# Nanobody substitutions at the surface of YfcL

The target was the YfcL protein from Paraglaciecola, possibly just one domain of it.

Target sequence: MTITTIVEHAETYFSDVVDKGSDQQLFIAGYLHGHFSLVLATVAQQNMQSVEQFKAVLLASLENAFAKQELELQDQIETKTLVDQLFSLESVLA

Starting nanobody, numbered sequentially along the chain: QVQLVESGGGSVQAGGSLRLSCVASGDTSSIKQMGWFRQAPGKEREGVAALYRGIGLTYYADSVKGRFTVSLDNAKNTVYLQMNSLKPEDTALYYCAAGRRYGSPSRFWSAMDYWGQGTQVTVSA

Structure prediction before any mutation:
């Protein structure tokens, strides 16, 4: 499983949420998408190849924002749940 | 500290339009979201629209979707609510609010730290 595959999977999900998602799903996906895009710039700059490293950098970006109380607690939980879903082998291979 | 001052309220006939303004002053760089709430006599205060800075998203209550538009002028620290196709049921006291953190639509109310005094909108049949 490659970073390219994860990115394609995630972008498909973001597009689907814009088209058919609830207001709550759109917010959580939009919030995550912002962090996802920032981390992708870092991935490209550092020529990163590891999916595990990519996920770790994304989670670190989110945890840094959570530590500054940027987002309500339950919204933090929903955001991290979405990260796990997007990186799950079942989700990518489905 | 952030202060919010609303303006632009008034009386209009059904089908008309109004534009509300909310000027923010003080530590405005700390604001993550701004939005509009309303409260009609005898009813609970409800969220109308929100703008999430940095995320590039807006949220609207179902009752106003397609009729109201929220926007932000960063240079003037001013958030606007353009209200079109107004109905008598839109009659309410409208409050500007701002928060230092994001609240999703499910938690929109609880994430607001600063409130204006309100501006009255009255829509006659």
């Amino acid at each position: 499983m490659t970073i390219t595959t994860i990115v394609e999977h995630a972008e498909t999900y973001f597009s689907d949420v814009v088209d058919k998602g609830s207001d709550q799903q759109l917010f959580i996906a939009g919030y995550l998408h912002g962090h996802f895009s920032l981390v992708l710039a870092t991935v490209a700059q550092q020529n990163m190849q590891s999916v595990e490293q990519f996920k770790a950098v994304l989670l670190a970006s989110l945890e840094n924002a959570f530590a500054k109380q940027e987002l309500e607690l339950q919204d933090q939980i929903e955001t991290k749940t979405l990260v796990d879903q997007l990186f799950s082998l079942e989700s990518v291979l489905a | 500290q952030v202060q919010l001052v609303e303006s632009g309220g008034g009386s209009v006939q059904a089908g008309g339009s109004l534009r509300l303004s909310c000027v923010a002053s003080g530590d405005t760089s700390s604001i993550k979201q701004m939005g509009w709430f309303r409260q009609a006599p005898g009813k609970e205060r409800e969220g109308v629209a929100a703008l999430y800075r940095g995320i590039g998203l807006t949220y609207y209550a179902d009752s106003v979707k397609g009729r109201f538009t929220v926007s932000l002028d960063n240079a003037k620290n001013t958030v606007y609510l353009q209200m079109n196709s107004l109905k008598p049921e839109d009659t309410a006291l409208y409050y500007c609010a701002a928060g230092r953190r994001y609240g999703s639509p499910s938690r929109f109310w609880s994430a607001m730290d600063y409130w204006g005094q309100g501006t009255q909108v009255t829509v006659s049949a």

All structures and outcomes here came from a structural model, so they are plausible predictions that no experiment has checked.

## CDR3 and CDR2 around the target's Phe27

The first variant had isoleucine in place of the nanobody's Ser104, in CDR3, and was predicted to bind far worse than the starting design. Serine had hydrogen-bonded to the target's Gln24 and Asp75 while resting against Phe27. With isoleucine, the model could not place the nanobody reliably. A branched hydrocarbon probably suited this polar spot badly, being bulkier and having no hydroxyl to offer. The starting design remained the template for further substitutions.

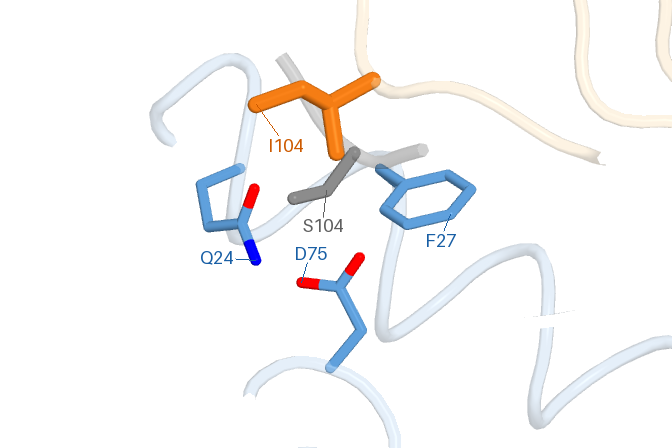
Isoleucine in place of Ser104 near the target's Gln24, Phe27 and Asp75, with the old side chain gray, the new one orange and target residues blue. Dashes in these pictures mark polar contacts in a single prediction; the text counts only contacts that most of the models share.

Isoleucine in place of Arg53, in CDR2, gave a better predicted binder. Neither residue made lasting contact with the target, and the nanobody's Leu57 actually lost its contact with the target's Leu26, so the contacts did not explain the gain. This variant became the template.

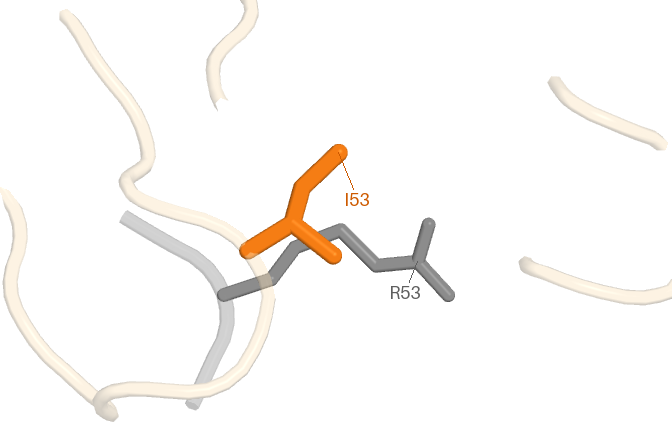
Isoleucine in place of Arg53, with no target residue close enough to draw.

With phenylalanine in place of Tyr102, in CDR3, the nanobody was predicted to bind worse. Both rings lay against the target's Phe27, Tyr31 and Glu70, and both residues formed backbone hydrogen bonds with Glu70 and Glu72. The missing hydroxyl apparently mattered, although the contacts did not show how. Tyrosine stayed.

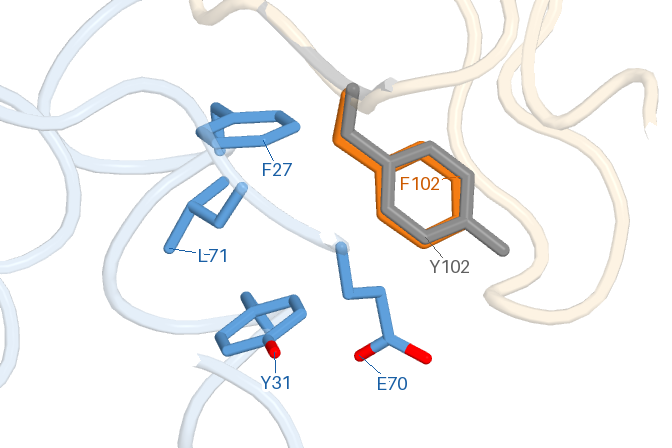
Phenylalanine in place of Tyr102, beside the target's Phe27, Tyr31, Glu70 and Leu71.

A variant combining leucine in place of Ile55, in CDR2, with lysine in place of Ser106, in CDR3, was predicted to bind better. In the template, Ile55 had only grazed the target's Phe27, whereas leucine settled against Tyr31. Lysine kept the backbone hydrogen bond to the target's Gln24 and traded serine's side-chain hydrogen bond for packing against that residue. Leucine's different branching may have fitted the aromatic surface better, and a positive charge may have suited this acidic face, though lysine formed no salt bridge. Neither substitution could be credited alone, and both entered the template.

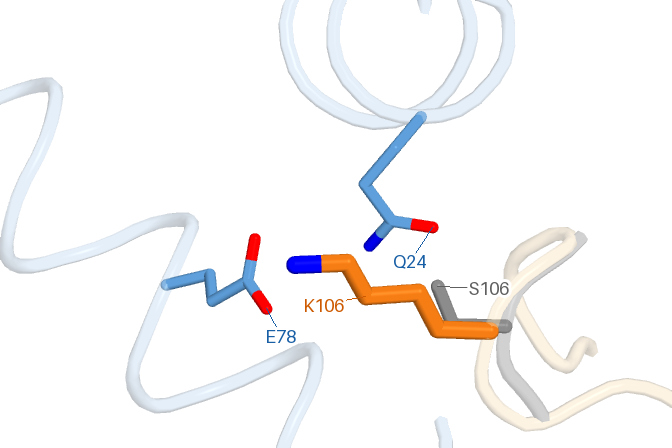
Lysine in place of Ser106, with the target's Gln24 and Glu78.

## The CDR3 contact stretch and surrounding loops

Glutamine in place of Tyr102 made for a far poorer predicted binder. Tyrosine's packing against the target's Phe27 and Glu70 disappeared, as did its backbone hydrogen bond with Glu70, leaving the backbone link to Glu72. The nanobody's Leu57 also came away from Phe27. A flexible amide probably could not replace the broad face of a ring. Since phenylalanine had also fallen short, the position seemed to favor both the ring and its hydroxyl.

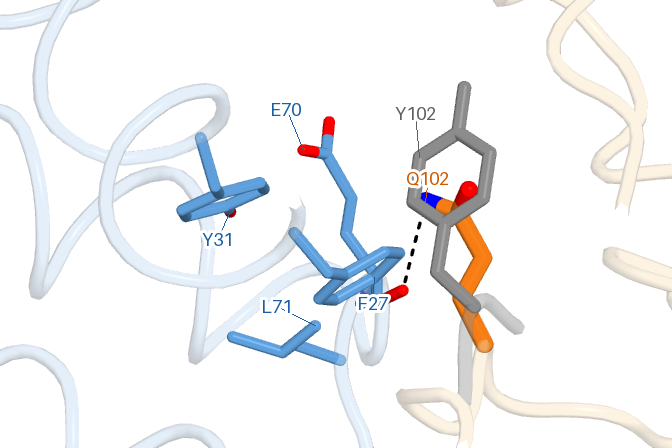
Glutamine in place of Tyr102, shown with the target's Phe27, Tyr31, Glu70 and Leu71.

Two CDR3 substitutions came together next, aspartate in place of Gly103 and asparagine in place of Pro105, and the variant was predicted to bind far worse. Glycine had lightly brushed the target's Phe27, Glu72 and Asp75, while proline had nestled against Asp23, Gln24 and Phe27. The variant had no dependable binding position. Aspartate may have been repelled by the nearby acids, and asparagine lacked proline's rigid, nonpolar ring, but their effects could not be separated.

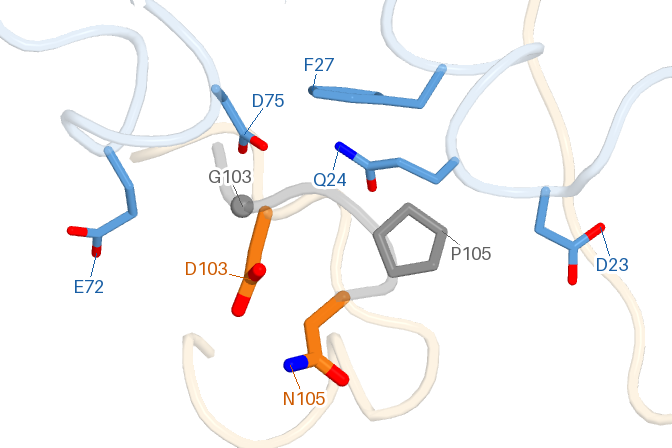
Aspartate in place of Gly103 and asparagine in place of Pro105, among the target's Asp23, Gln24, Phe27, Glu72 and Asp75.

Pairing phenylalanine in place of Tyr59, in CDR2, with isoleucine in place of Ser104 also produced a far poorer predicted binder. Tyr59 had leaned on the target's Asp23, and Ser104 had hydrogen-bonded to Gln24 and Asp75. The model found no convincing complex for the pair. Isoleucine at 104 had already been that damaging alone, so this variant said little about position 59.

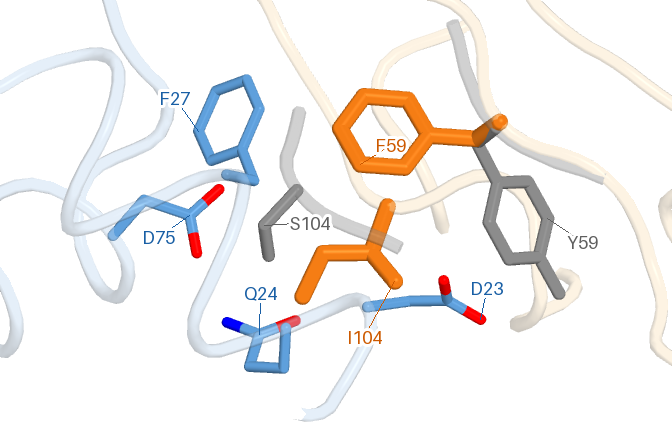
Phenylalanine in place of Tyr59 and isoleucine in place of Ser104, laid onto the template's pose near the target's Asp23, Gln24, Phe27 and Asp75.

Phenylalanine in place of Ser29, in CDR1, left predicted binding about the same. Neither side chain engaged the target consistently, so the added ring presumably had nothing to rest on. The template kept its serine.

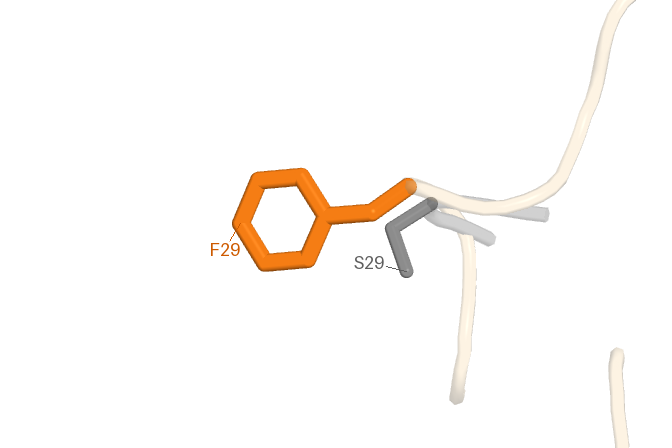
Phenylalanine in place of Ser29, with no target residue near enough to show.

The variant with glutamate in place of Arg107, in CDR3, was predicted to bind far worse. Arginine had lain along the target's Glu72 and Gln74 and formed salt bridges with Asp75 and Glu78. After the charge reversal, the model could no longer settle on a complex. Glutamate could not form those bridges and probably faced repulsion from the same acidic cluster.

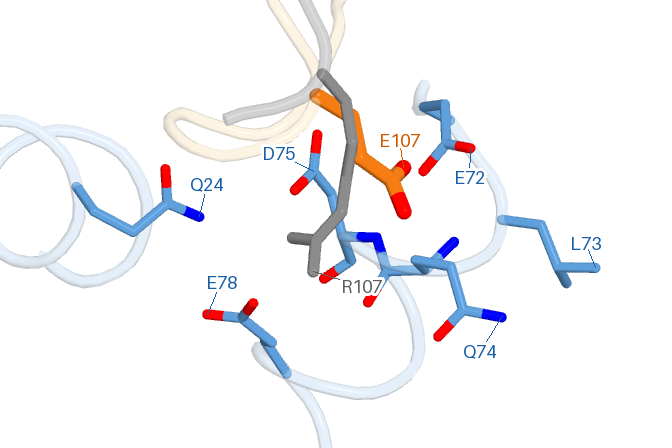
Glutamate in place of Arg107, laid onto the template's pose by the target's Glu72, Gln74, Asp75 and Glu78.

Arginine in place of Tyr102, together with threonine in place of Pro105, gave a far poorer predicted binder. Both original residues had pressed against the target's Phe27, with tyrosine also holding the loop at Glu70 and Glu72 and proline covering Asp23 and Gln24. No trustworthy binding arrangement emerged. Either substitution could have been responsible, but adding a positive charge near the target's acids was evidently not enough to offset losing both rings.

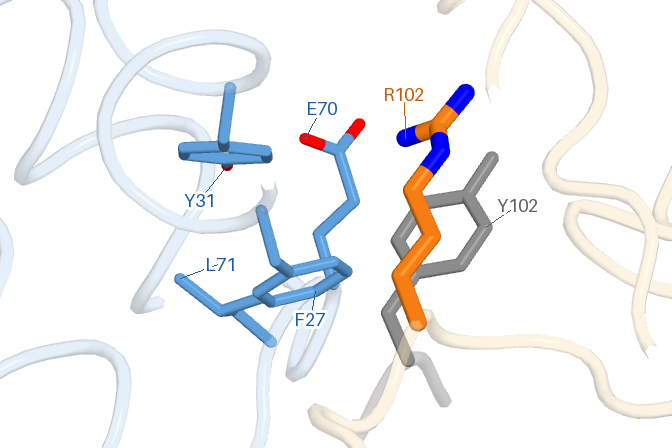
Arginine in place of Tyr102, next to the target's Phe27, Tyr31, Glu70 and Leu71.

## CDR2 at the aromatic patch, and CDR1

With isoleucine in place of Tyr52, in CDR2, the nanobody was predicted to bind far worse. Tyrosine had rested on the target's Phe27, but isoleucine made no lasting contact. The nanobody's Tyr59 and Lys65 also lost their packing and salt bridge, respectively, with the target's Asp23. Its Asp62 moved away from the like charge of Asp23, and its Arg107 gained a salt bridge with Glu72, but these changes did not compensate. The tyrosine ring may have helped seat this whole side of the nanobody.

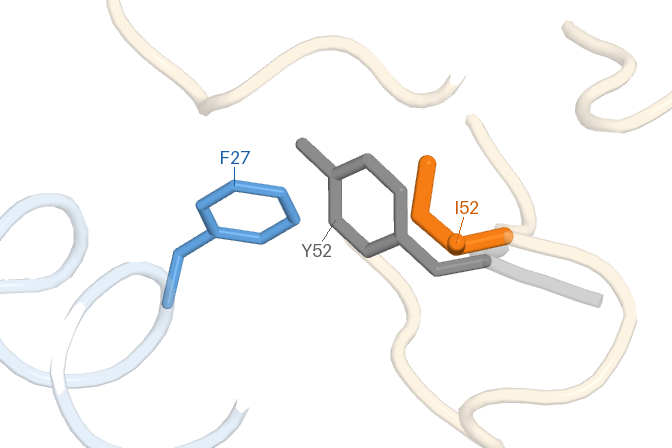
Isoleucine in place of Tyr52, beside the target's Phe27.

Tryptophan in place of Leu55 was a far poorer predicted binder than the template. Leucine had touched the target's Tyr31, and tryptophan reached both Tyr31 and Phe27. In CDR3, Arg101 shifted from the target's Glu72 to Gln69, and Arg107 added packing against Asp75. These contacts did not readily explain the drop, although the large ring may have nudged the nanobody into a less favorable position. Leucine was retained.

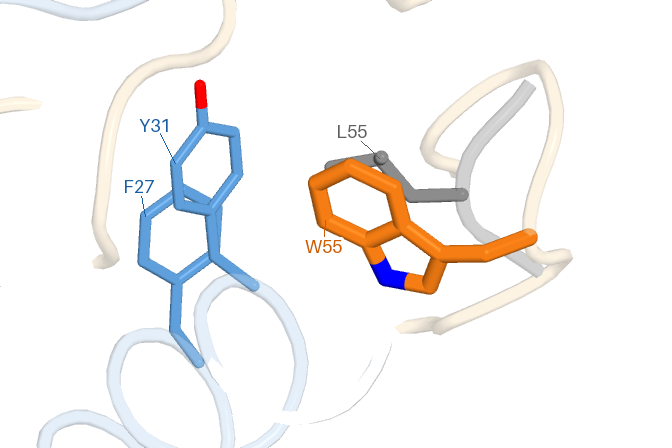
Tryptophan in place of Leu55, with the target's Phe27 and Tyr31.

A variant with leucine in place of Ile31, in the nanobody's CDR1, was predicted to bind about as well as the template. Neither residue was in regular contact with the target, which fitted the neutral result of exchanging similar side chains. It was not carried forward.

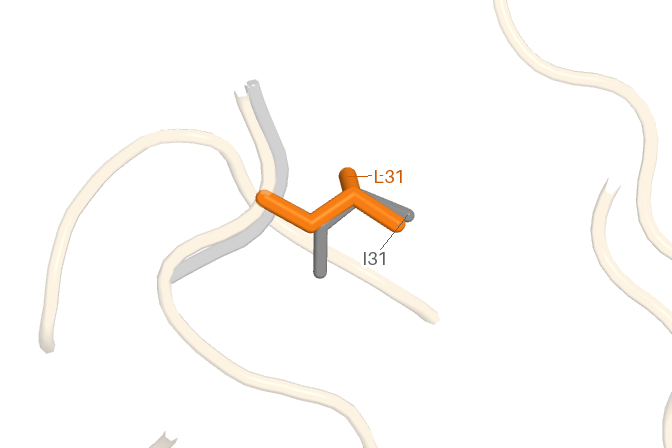
Leucine in place of Ile31, with no target residue within drawing range.

## CDR3 along the acidic face, and neighboring CDR2

Isoleucine in place of Tyr102 and tyrosine in place of Pro105 together yielded a far poorer predicted binder. The template's packing against the target's Asp23, Gln24, Phe27 and Glu70 gave way to a complex too uncertain to interpret. Isoleucine lacked a flat ring and tyrosine may have been too large for proline's space, though the blame could not be divided.

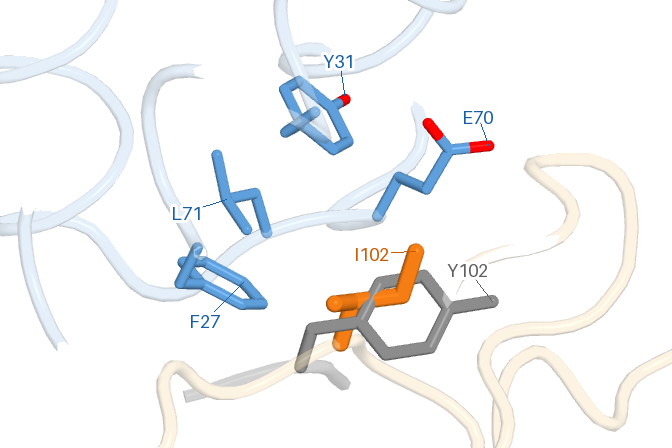
Isoleucine in place of Tyr102, near the target's Phe27, Tyr31, Glu70 and Leu71.

On its own, glutamine in place of Pro105 was predicted to bind far worse. Where proline had fitted against the target's Asp23, Gln24 and Phe27, glutamine only skimmed Asp23 and Gln24. The neighboring Lys106 of the nanobody also lost its backbone hydrogen bond to Gln24. This suggested that proline both supplied a compact packing surface and held the loop in shape, consistent with the paired variants that had removed it.

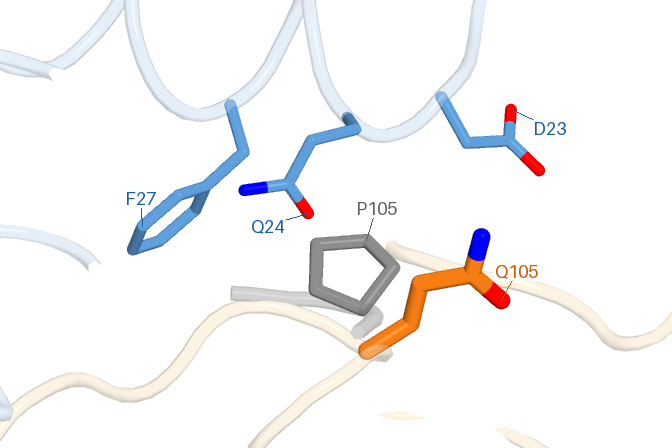
Glutamine in place of Pro105, by the target's Asp23, Gln24 and Phe27.

Glutamate in place of Trp109, further along CDR3, gave a better predicted binder. Neither residue had a persistent contact with the target, so any benefit was probably indirect, perhaps through the loop's conformation. This variant became the template.

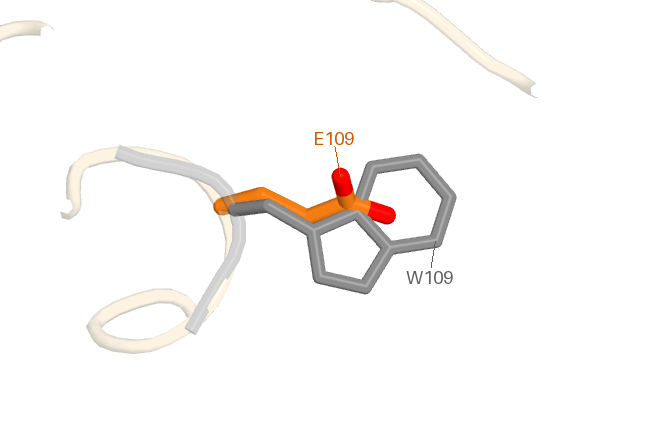
Glutamate in place of Trp109, with no target residue close enough to appear.

The combination of isoleucine in place of Gly103 and leucine in place of Arg107 was predicted to bind far worse. Leucine still touched the target's Glu72, but arginine's contact with Gln74 and salt bridges with Asp75 and Glu78 were gone. Isoleucine grazed Phe27 without glycine's light contacts with Glu72 and Asp75. Elsewhere in the loop, Tyr102 lost its backbone bond to Glu72 and Pro105 left Gln24, while Arg101 gained a salt bridge with Glu72. Lost charge pairing and crowding at 103 could both have contributed.

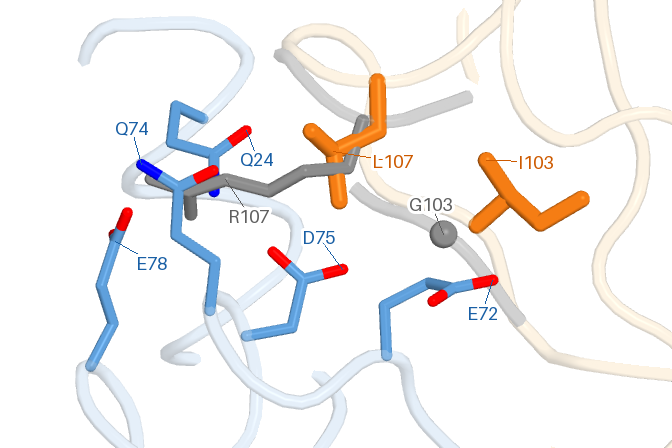
Isoleucine in place of Gly103 and leucine in place of Arg107, with the target's Gln24, Glu72, Gln74, Asp75 and Glu78.

Tyrosine in place of Ser104 made the nanobody a far poorer predicted binder. Serine had linked the target's Gln24 and Asp75 through hydrogen bonds, and the variant could not be positioned with any certainty. Tyrosine has a hydroxyl too, but carries it much farther from the backbone. Together with the isoleucine result, this suggested that the site had room only for a small residue.

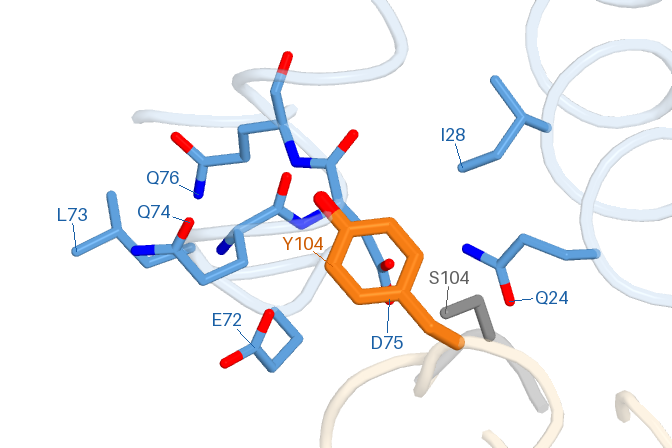
Tyrosine in place of Ser104, laid onto the template's pose near the target's Gln24, Ile28, Glu72 and Asp75.

With isoleucine in place of Leu57, in CDR2, the variant was predicted to bind worse. Leucine had lain against the target's Phe27 and Gly30, whereas isoleucine kept no stable contact. The nanobody's Leu55 also lost the target's Tyr31, and its Tyr102 lost Phe27, although Arg101 picked up Gln69. Branching closer to the backbone probably fitted this surface less well, and leucine stayed.

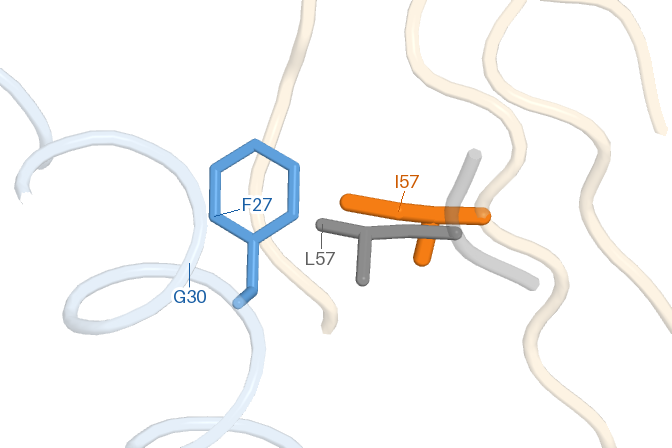
Isoleucine in place of Leu57, beside the target's Phe27 and Gly30.

## The interface as a whole

The best design carried isoleucine in place of Arg53, leucine in place of Ile55, lysine in place of Ser106 and glutamate in place of Trp109. It was predicted to bind far better than the starting nanobody, and its interface was modelled with confidence.

Final sequence: QVQLVESGGGSVQAGGSLRLSCVASGDTSSIKQMGWFRQAPGKEREGVAALYIGLGLTYYADSVKGRFTVSLDNAKNTVYLQMNSLKPEDTALYYCAAGRRYGSPKRFESAMDYWGQGTQVTVSA

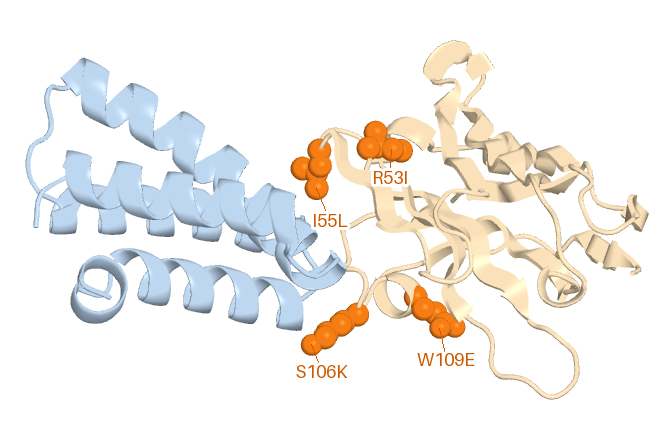
The whole final complex, with the target pale blue, the nanobody pale orange and side chains that differ from the start as orange spheres.

The predictions favored a binder that covered the target's Phe27 and Tyr31 with well-fitted side chains: tyrosines at 52 and 102, leucines at 55 and 57, and proline at 105. Tyr102 also paired its backbone with the target's Glu70 and Glu72. The polar surface called for a small hydrogen-bonding serine at 104, facing the target's Gln24 and Asp75, and a positive arginine at 107, facing Asp75 and Glu78. The nanobody's Tyr59 and Lys65 held the target's Asp23, though neither was tested alone.

Support for lysine at 106 and glycine at 103 came only from paired substitutions. Isoleucine at 53 and glutamate at 109 improved predicted binding without lasting contacts, while the two CDR1 substitutions made little difference.

The changes to avoid, according to the predictions, were bulk at 104, tryptophan at 55, a negative charge at 107 and loss of the rings at 52, 102 or 105. Even close substitutes, phenylalanine at 102 and isoleucine at 57, were predicted to weaken binding.